Student: The target is a DUF4440 domain-containing protein from Actinomycetes.

Its sequence is: MRENDEVGQVLELERQLQRAETRRDRSRLVALLADDFVEIGASGVVWTKQSILELLGGESTADGIIEVHDLSGRILDVGVVLVQWTSRRSGRRARRSSIWRRTSDGWELVHHQGTPVVDGPPDRTG

The starting antibody Fv is: VH: EVQLVESGGGLVQPGGSLRLSCAASGFTFSNSFIHWVRQAPGKGLEWVASIFAAIGATSYADSVKGRFTISADTSKNTAYLQMNSLRAEDTAVYYCARFKNLAFAYWGQGTLVTVSS VL: DIQMTQSPSSLSASVGDRVTITCRASQSILKLLAWYQQKPGKAPKLLIYSASKLQSGVPSRFSGSRSGTDFTLTISSLQPEDFATYYCQQGLSFPYTFGQGTKVEIK

The two are predicted to dock like this:
């Protein structure tokens, strides 16, 4: 299996996860998330596959479209891909990392972490 | 070891109020959904309400919306179910439960609420 | 709401019998189906999750299977402690819903 094919497949899956259509599709989410999936949110809240699915199925509503910027990926090991990108949602940016693992049927997301970026010009005068 | 201990059940008149508590231990309370599931005498199981304590996200069954409020106190590792405008059909054993692998893997012993004149 | 229809509502069986209980979902729930055992005066106990996975500490005589939206709980050789009421539950979406229960009684 060629490395470029695998990274490309995983990058497309990462993009798909950010689409509203996919996030509303419970079947698709269940297929894409590993049973041991963990996400560490910007606030430090730890989300599991369990709690993400409960949250998305509840009465709370997610707002805004998540823009994907600077998406890149590289192979860490056979069947393991690291993905990095910058998100923008409602004017706020976060740096994102994801770890995908190969399965018999494709790929599953094992880990995702977002780190918020403080938007504003850097301080340049001393 | 995961433990869930309900309390606060009792006899109450229709239209009355009661607050149930679910004391939790053995897991990270703030990063878990806590659920209430009830069972009327001789009947099946009905999911009632859920909360994710860290952000206060809640969901309610249609049968209790507007009357019941679920809340959590992370400093006490305790979830609460405030039940207002109680009706005879709210008579049930109320269980506190935790979901794992998309199933209710952990249950408390239950607390009985009886709504009767 | 996803309706879970359980059958039979009750059955009588002897120790050693093979017992089969079925549950049908009104729409696809994938494999996100759990089975519970409940004895009088006790909380439900999880037996099977994800349609066929055995919960830790549950005897291997319990098994679950799926065909589309039809799910089956099987007890291969009924034991005295297995006389109880059994419930299925879908774990896909709110409101989480349960079947109406199957009471397994001694013959």
């Amino acid at each position: 299996m060629r490395e470029n094919d695998e990274v490309g497949q995983v990058l497309e899956l990462e993009r798909q996860l950010q689409r509203a259509e996919t996030r509303r599709d419970r079947s698709r989410l269940v297929a894409l998330l590993a049973d041991d999936f963990v996400e560490i949110g910007a606030s430090g809240v730890v989300w599991t596959k369990q709690s993400i699915l409960e949250l998305l199925g509840g009465e709370s509503t997610a707002d805004g479209i998540i823009e994907v910027h600077d998406l890149s990926g590289r192979i860490l090991d056979v069947g393991v891909v690291l993905v990095q990108w910058t998100s923008r949602r409602s004017g706020r940016r976060a740096r994102r990392s994801s770890i995908w693992r190969r399965t018999s049927d494709g790929w599953e997301l094992v880990h995702h972490q977002g780190t918020p970026v403080v938007d504003g010009p850097p301080d340049r005068t001393g | 070891e995961v433990q869930l201990v309900e309390s606060g059940g009792g006899l109450v008149q229709p239209g009355g109020s009661l607050r149930l508590s679910c004391a939790a231990s053995g897991f990270t309370f703030s990063n878990s959904f806590i659920h209430w599931v009830r069972q009327a005498p001789g009947k099946g199981l009905e999911w009632v309400a859920s909360i994710f304590a860290a952000i206060g996200a809640t969901s309610y069954a249609d049968s209790v919306k507007g009357r019941f409020t679920i809340s959590a106190d992370t400093s006490k590792n305790t979830a609460y179910l405030q039940m207002n405008s109680l009706r005879a059909e709210d008579t049930a054993v109320y269980y506190c439960a935790r979901f794992k692998n998309l199933a209710f893997a952990y249950w408390g012993q239950g607390t009985l609420v009886t709504v009767s004149s | 709401d996803i309706q879970m229809t359980q059958s039979p509502s009750s059955l009588s069986a002897s120790v050693g019998d093979r017992v089969t209980i079925t549950c049908r979902a009104s729409q696809s729930i994938l494999k996100l189906l759990a089975w519970y055992q409940q004895k009088p005066g006790k909380a439900p106990k999880l037996l099977i999750y994800s349609a066929s996975k055995l919960q830790s500490g549950v005897p291997s005589r319990f098994s679950g299977s799926r065909s589309g939206t039809d799910f089956t709980l099987t007890i291969s050789s009924l034991q005295p402690e297995d006389f109880a009421t059994y419930y299925c539950q879908q774990g896909l979406s709110f409101p989480y819903t349960f079947g109406q229960g199957t009471k397994v009684e001694i013959k």

Tutor: All structures and outcomes here come from computation, not experiment.

Student: Assume H:L102F is introduced, numbering each chain sequentially, with H: for heavy, L: for light and target residues unprefixed. Is binding predicted to drop?

Tutor: No, it's predicted to rise sharply, making this design the current lead. In CDR-H3, leucine rests against Q50 and L53, its backbone hydrogen-bonded to Q50. Phenylalanine keeps all that and reaches K49, so its broad ring probably covers this helical patch better. Elsewhere, H:N31 and L:Y96 gain hydrogen bonds, while H:A54 leaves V45.

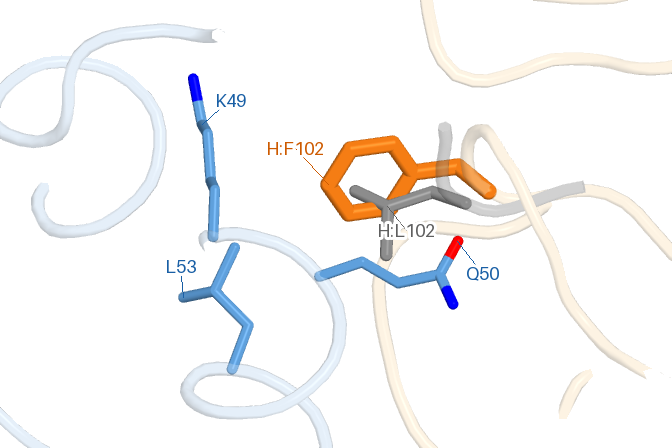
H:L102F beside K49, Q50 and L53, with the old side chain gray, the new one orange and target residues blue. Dashes in these pictures mark polar contacts in a single prediction; some don't hold up in repeat predictions, and the text doesn't count them.

Student: Would H:F33N/L:S93W likely compromise the binder's hold?

Tutor: Yes, severely, the prediction says. In the current lead, H:F33 of CDR-H1 lies against S51, E54 and L55, and L:S93 of CDR-L3 meets R26. The edited binder cannot be placed reliably, so its contacts are unknown. Losing the ring, adding a bulky tryptophan, or both could be responsible.

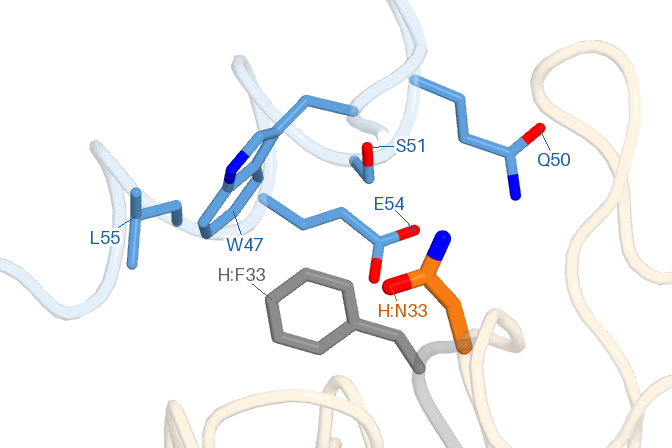
H:F33N with S51, E54 and L55.

Student: If H:N101K were adopted, would it be worth keeping?

Tutor: Not especially; predicted binding barely changes, so asparagine stays. Either residue at this CDR-H3 position hydrogen-bonds to Q50 through its backbone, which may explain why the side chain matters little.

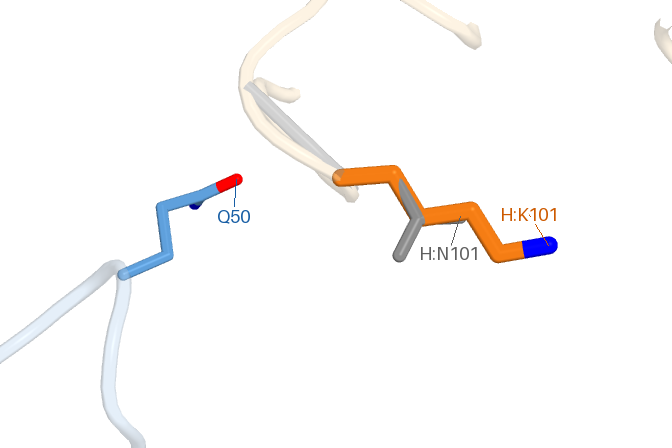
H:N101K beside Q50.

Student: Describe the change in predicted affinity from H:F99L/L:F94Y.

Tutor: Predicted affinity rises, and both edits join the current lead. In CDR-H3, H:L99 preserves phenylalanine's contacts with Q50 and E54. In CDR-L3, L:Y94 still lies along E54, G57 and G58, and adds a hydrogen bond to E54 as L:Y96 loses contact with it. A hydroxyl suits a carboxylate, but either edit could account for the gain.

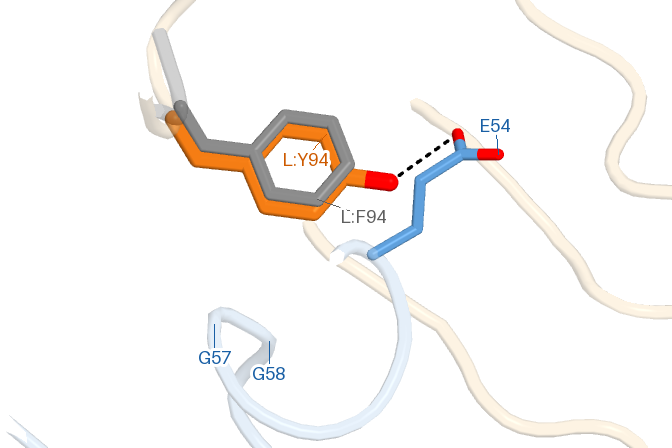
L:F94Y with E54, G57 and G58.

Student: Assume H:I55A/H:L99F is introduced. Is binding predicted to drop?

Tutor: Yes, it's predicted to drop, so neither edit stays. Alanine still touches W47 from CDR-H2, the restored H:F99 retains the Q50 and E54 contacts, and H:K100 even gains a backbone bond to Q50. The contacts don't explain the decline, though alanine may cover the tryptophan less fully, or leucine may fit H:99 better.

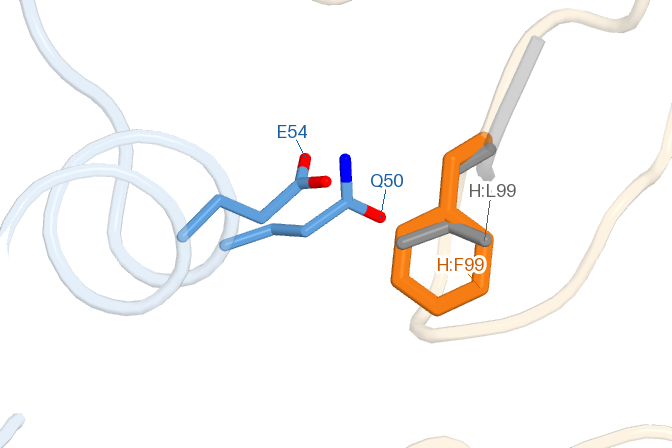
H:L99F beside Q50 and E54.

Student: Would H:N101K likely compromise the hold of the current lead?

Tutor: Unlikely; the modelled hold stays about the same, and the edit is left out. The backbone bond to Q50 persists, and lysine's charge finds no partner on the target.

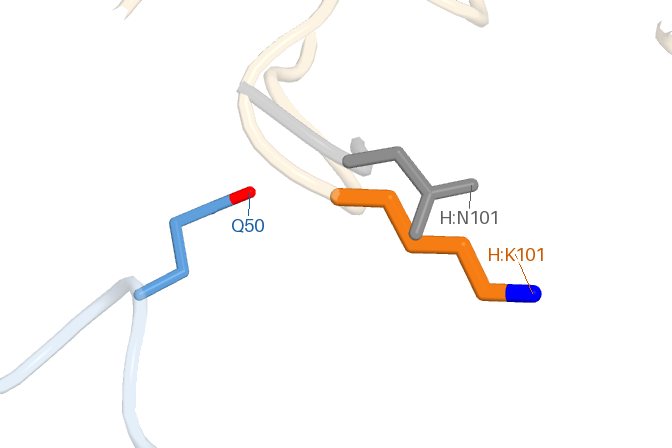
H:N101K with Q50.

Student: Would H:S32Y/L:L32F be worth keeping for binding purposes?

Tutor: Yes, computed binding improves, and this becomes the current lead. In CDR-L1, L:L32 only grazes V30, whereas phenylalanine settles against that hydrophobic helix residue. H:A54 also regains V45. Neither serine nor tyrosine at H:32 in CDR-H1 makes lasting target contact. Better coverage of V30 is a plausible cause, although the edits aren't tested separately.

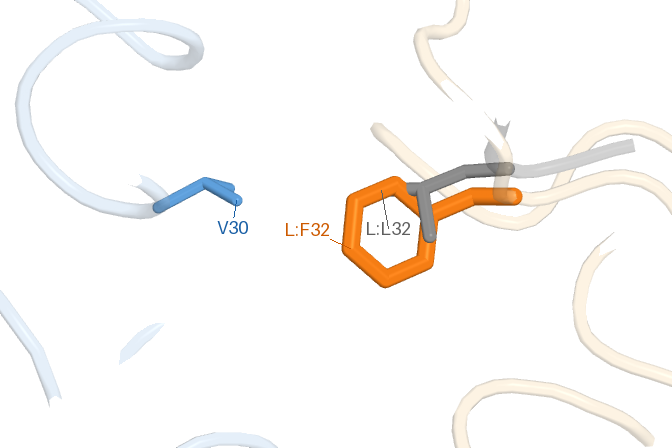
L:L32F beside V30.

Student: How does predicted affinity change with H:F102Y/L:L30R?

Tutor: Predicted affinity falls steeply, and the current lead stands. Tyrosine keeps phenylalanine's contacts with K49, Q50 and L53. In CDR-L1, however, L:L30 sits against V30, while arginine abandons it and merely brushes S27. The backbone bond from H:Y60 to E59 also goes. Trading a hydrophobic contact for a charge looks costly, but tyrosine's hydroxyl could contribute too.

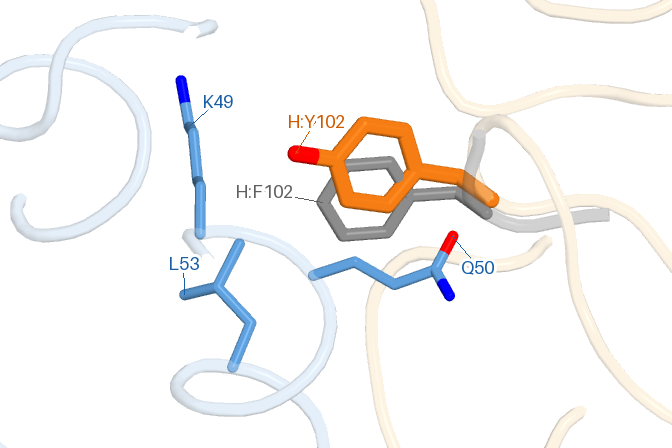
H:F102Y with K49, Q50 and L53.

Student: Assume H:N101K goes into the current lead now. Is binding predicted to drop?

Tutor: No, it's predicted to stay level, and asparagine remains. The backbone still bonds to Q50. H:Y60 loses its bond to E59 here too, suggesting that this loss alone costs little.

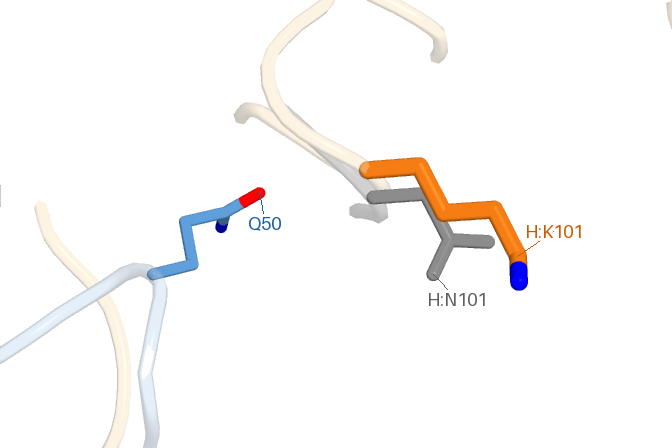
H:N101K next to Q50.

Student: Would H:S59H/H:A103L likely compromise the hold on the target?

Tutor: Yes, the hold is expected to weaken. H:S59 in CDR-H2 hydrogen-bonds to the backbone of E59; histidine instead bonds to the backbone of E54 and touches G58. E59 also loses its bond with H:Y60 and its salt bridge with framework residue H:K65. Releasing this target loop may be the cost. H:103 in CDR-H3 has no stable target contact either way, though leucine could act indirectly.

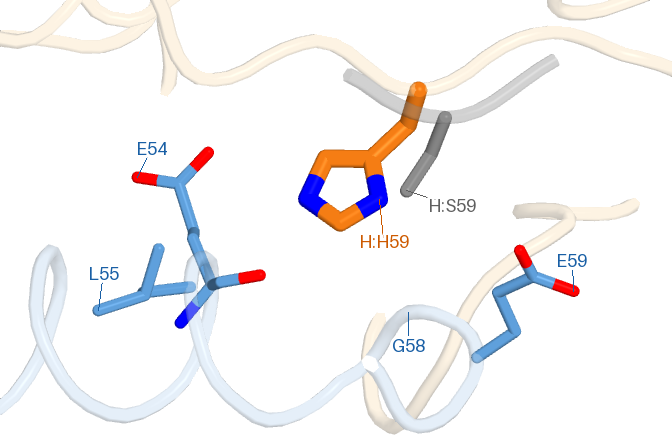
H:S59H with E54, L55, G58 and E59.

Student: If H:N101D were adopted, would it be worth keeping?

Tutor: Not especially; predicted binding hardly moves, so it isn't kept. Aspartate makes the same backbone bond to Q50. Neutral, positive and negative side chains fare alike here, consistent with the main chain doing the work.

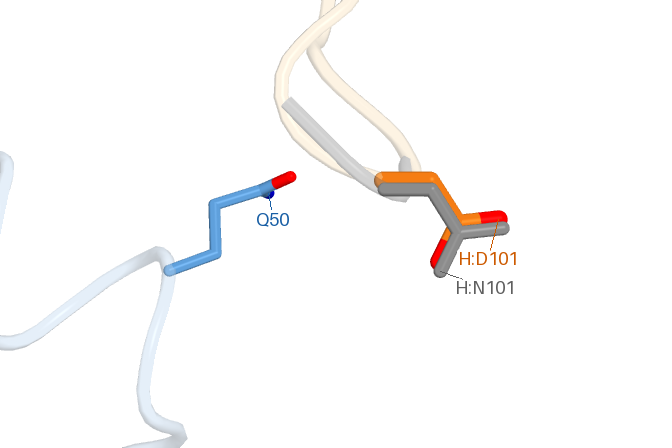
H:N101D beside Q50.

Student: Describe the change in predicted affinity resulting from H:F102M.

Tutor: Predicted affinity falls, so phenylalanine stays. Methionine maintains the Q50 and L53 contacts but misses K49, and H:Y60 lets go of E59. A flexible hydrophobic chain seems a poorer match than a flat ring, which can lie along a lysine's hydrocarbon stem.

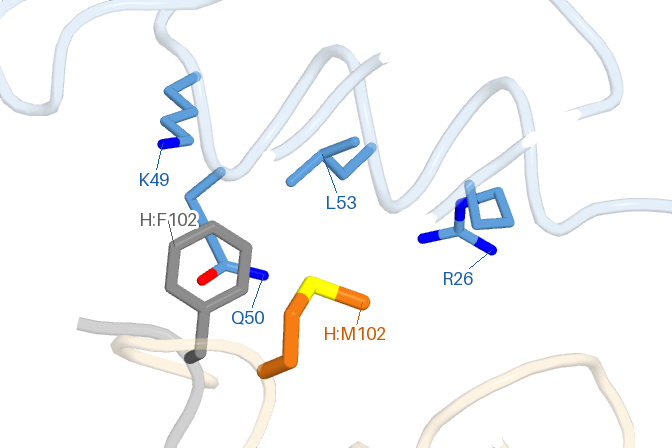
H:F102M with R26, K49, Q50 and L53.

Student: Assume H:A57M/L:L92F is introduced. Is binding predicted to drop?

Tutor: Yes, a drop is predicted, and both edits are set aside. H:A57 in CDR-H2 scarcely reaches L55, while methionine presses against L55 and G58. In CDR-L3, L:F92 keeps leucine's packing and backbone bond with R26. These contacts don't account for the result; touching more of the target is no guarantee of improvement.

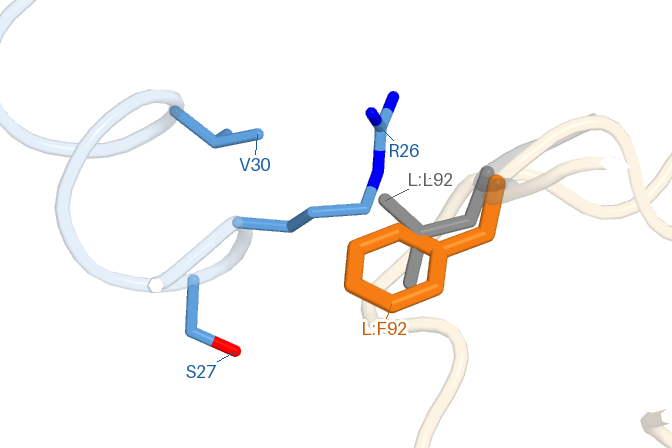
L:L92F with R26, S27 and V30.

Student: Would H:F102L likely compromise the binder's hold?

Tutor: Yes, the modelled hold loosens. Returning to leucine preserves the Q50 and L53 contacts but gives up K49. Although H:F52 picks up S51, the links from H:S59, H:Y60 and H:K65 to E59 all disappear. This single reversal supports keeping the ring.

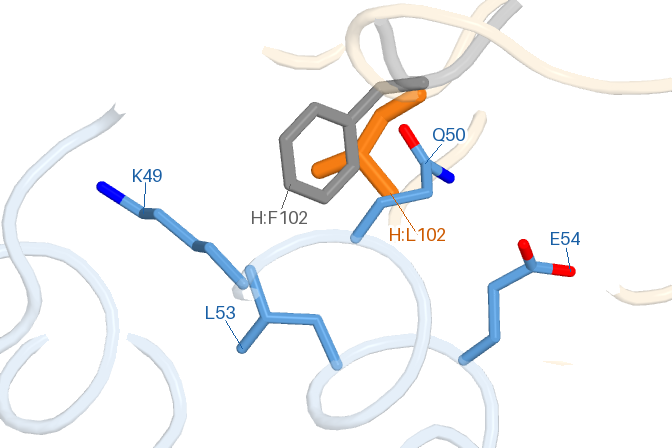
H:F102L with K49, Q50, L53 and E54.

Student: Would H:F102G/L:Y94F be worth adopting?

Tutor: No, predicted binding declines. Glycine retains only the backbone bond to Q50, with no side chain to cover the helix. L:F94 keeps G58 and forms a backbone-to-backbone bond with G57, but leaves E54. The links to E59 vanish, while contacts appear at V46, T48 and S51. Either edit could explain the decline.

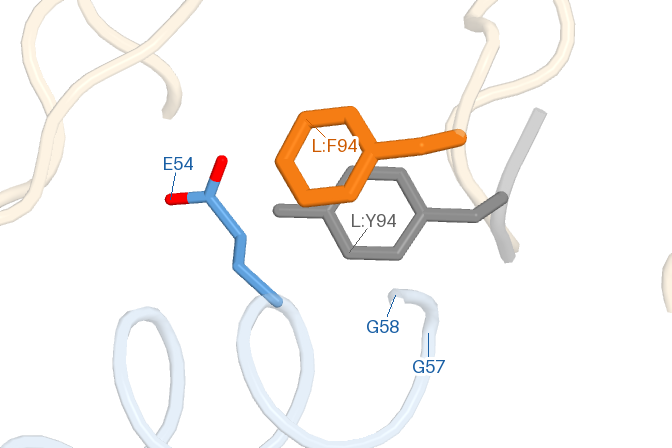
L:Y94F with E54, G57 and G58.

Student: Which design is best overall?

Tutor: The one carrying H:S32Y/H:F99L/H:L102F/L:L32F/L:F94Y. It is predicted to bind far better than the start, with moderate confidence in the modelled interface.

Its sequence is: VH: EVQLVESGGGLVQPGGSLRLSCAASGFTFSNYFIHWVRQAPGKGLEWVASIFAAIGATSYADSVKGRFTISADTSKNTAYLQMNSLRAEDTAVYYCARLKNFAFAYWGQGTLVTVSS VL: DIQMTQSPSSLSASVGDRVTITCRASQSILKFLAWYQQKPGKAPKLLIYSASKLQSGVPSRFSGSRSGTDFTLTISSLQPEDFATYYCQQGLSYPYTFGQGTKVEIK

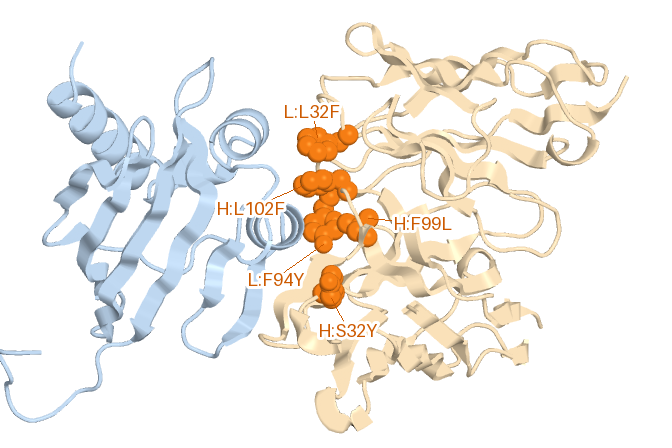
The whole final complex, with the target pale blue, the binder pale orange and side chains that differ from the start as orange spheres.

Student: What does this target want from a binder?

Tutor: Most clearly, the predictions favor phenylalanine at H:102, spanning K49, Q50 and L53, over leucine or methionine. Paired edits point, less certainly, to an aromatic H:F33 and an aliphatic H:L99 on that same helical stretch, hydrophobic L:L30 and L:F32 around V30, H:I55 against W47, and L:L92 against R26. L:Y94 covers E54, G57 and G58, though its hydrogen bond to E54 is absent from the final model. H:F52 on V45 and W47, and H:H35 bonding to E54, also carry the interface but are never varied.

The predictions also lean toward a small polar H:S59, with H:K65 free to pair with E59, while H:101 tolerates either charge. They argue against removing the ring at H:102 and, with the same caution about pairs, against a small polar residue at H:33, arginine at L:30, or extra bulk at H:57, H:59, H:103, L:92 and L:93.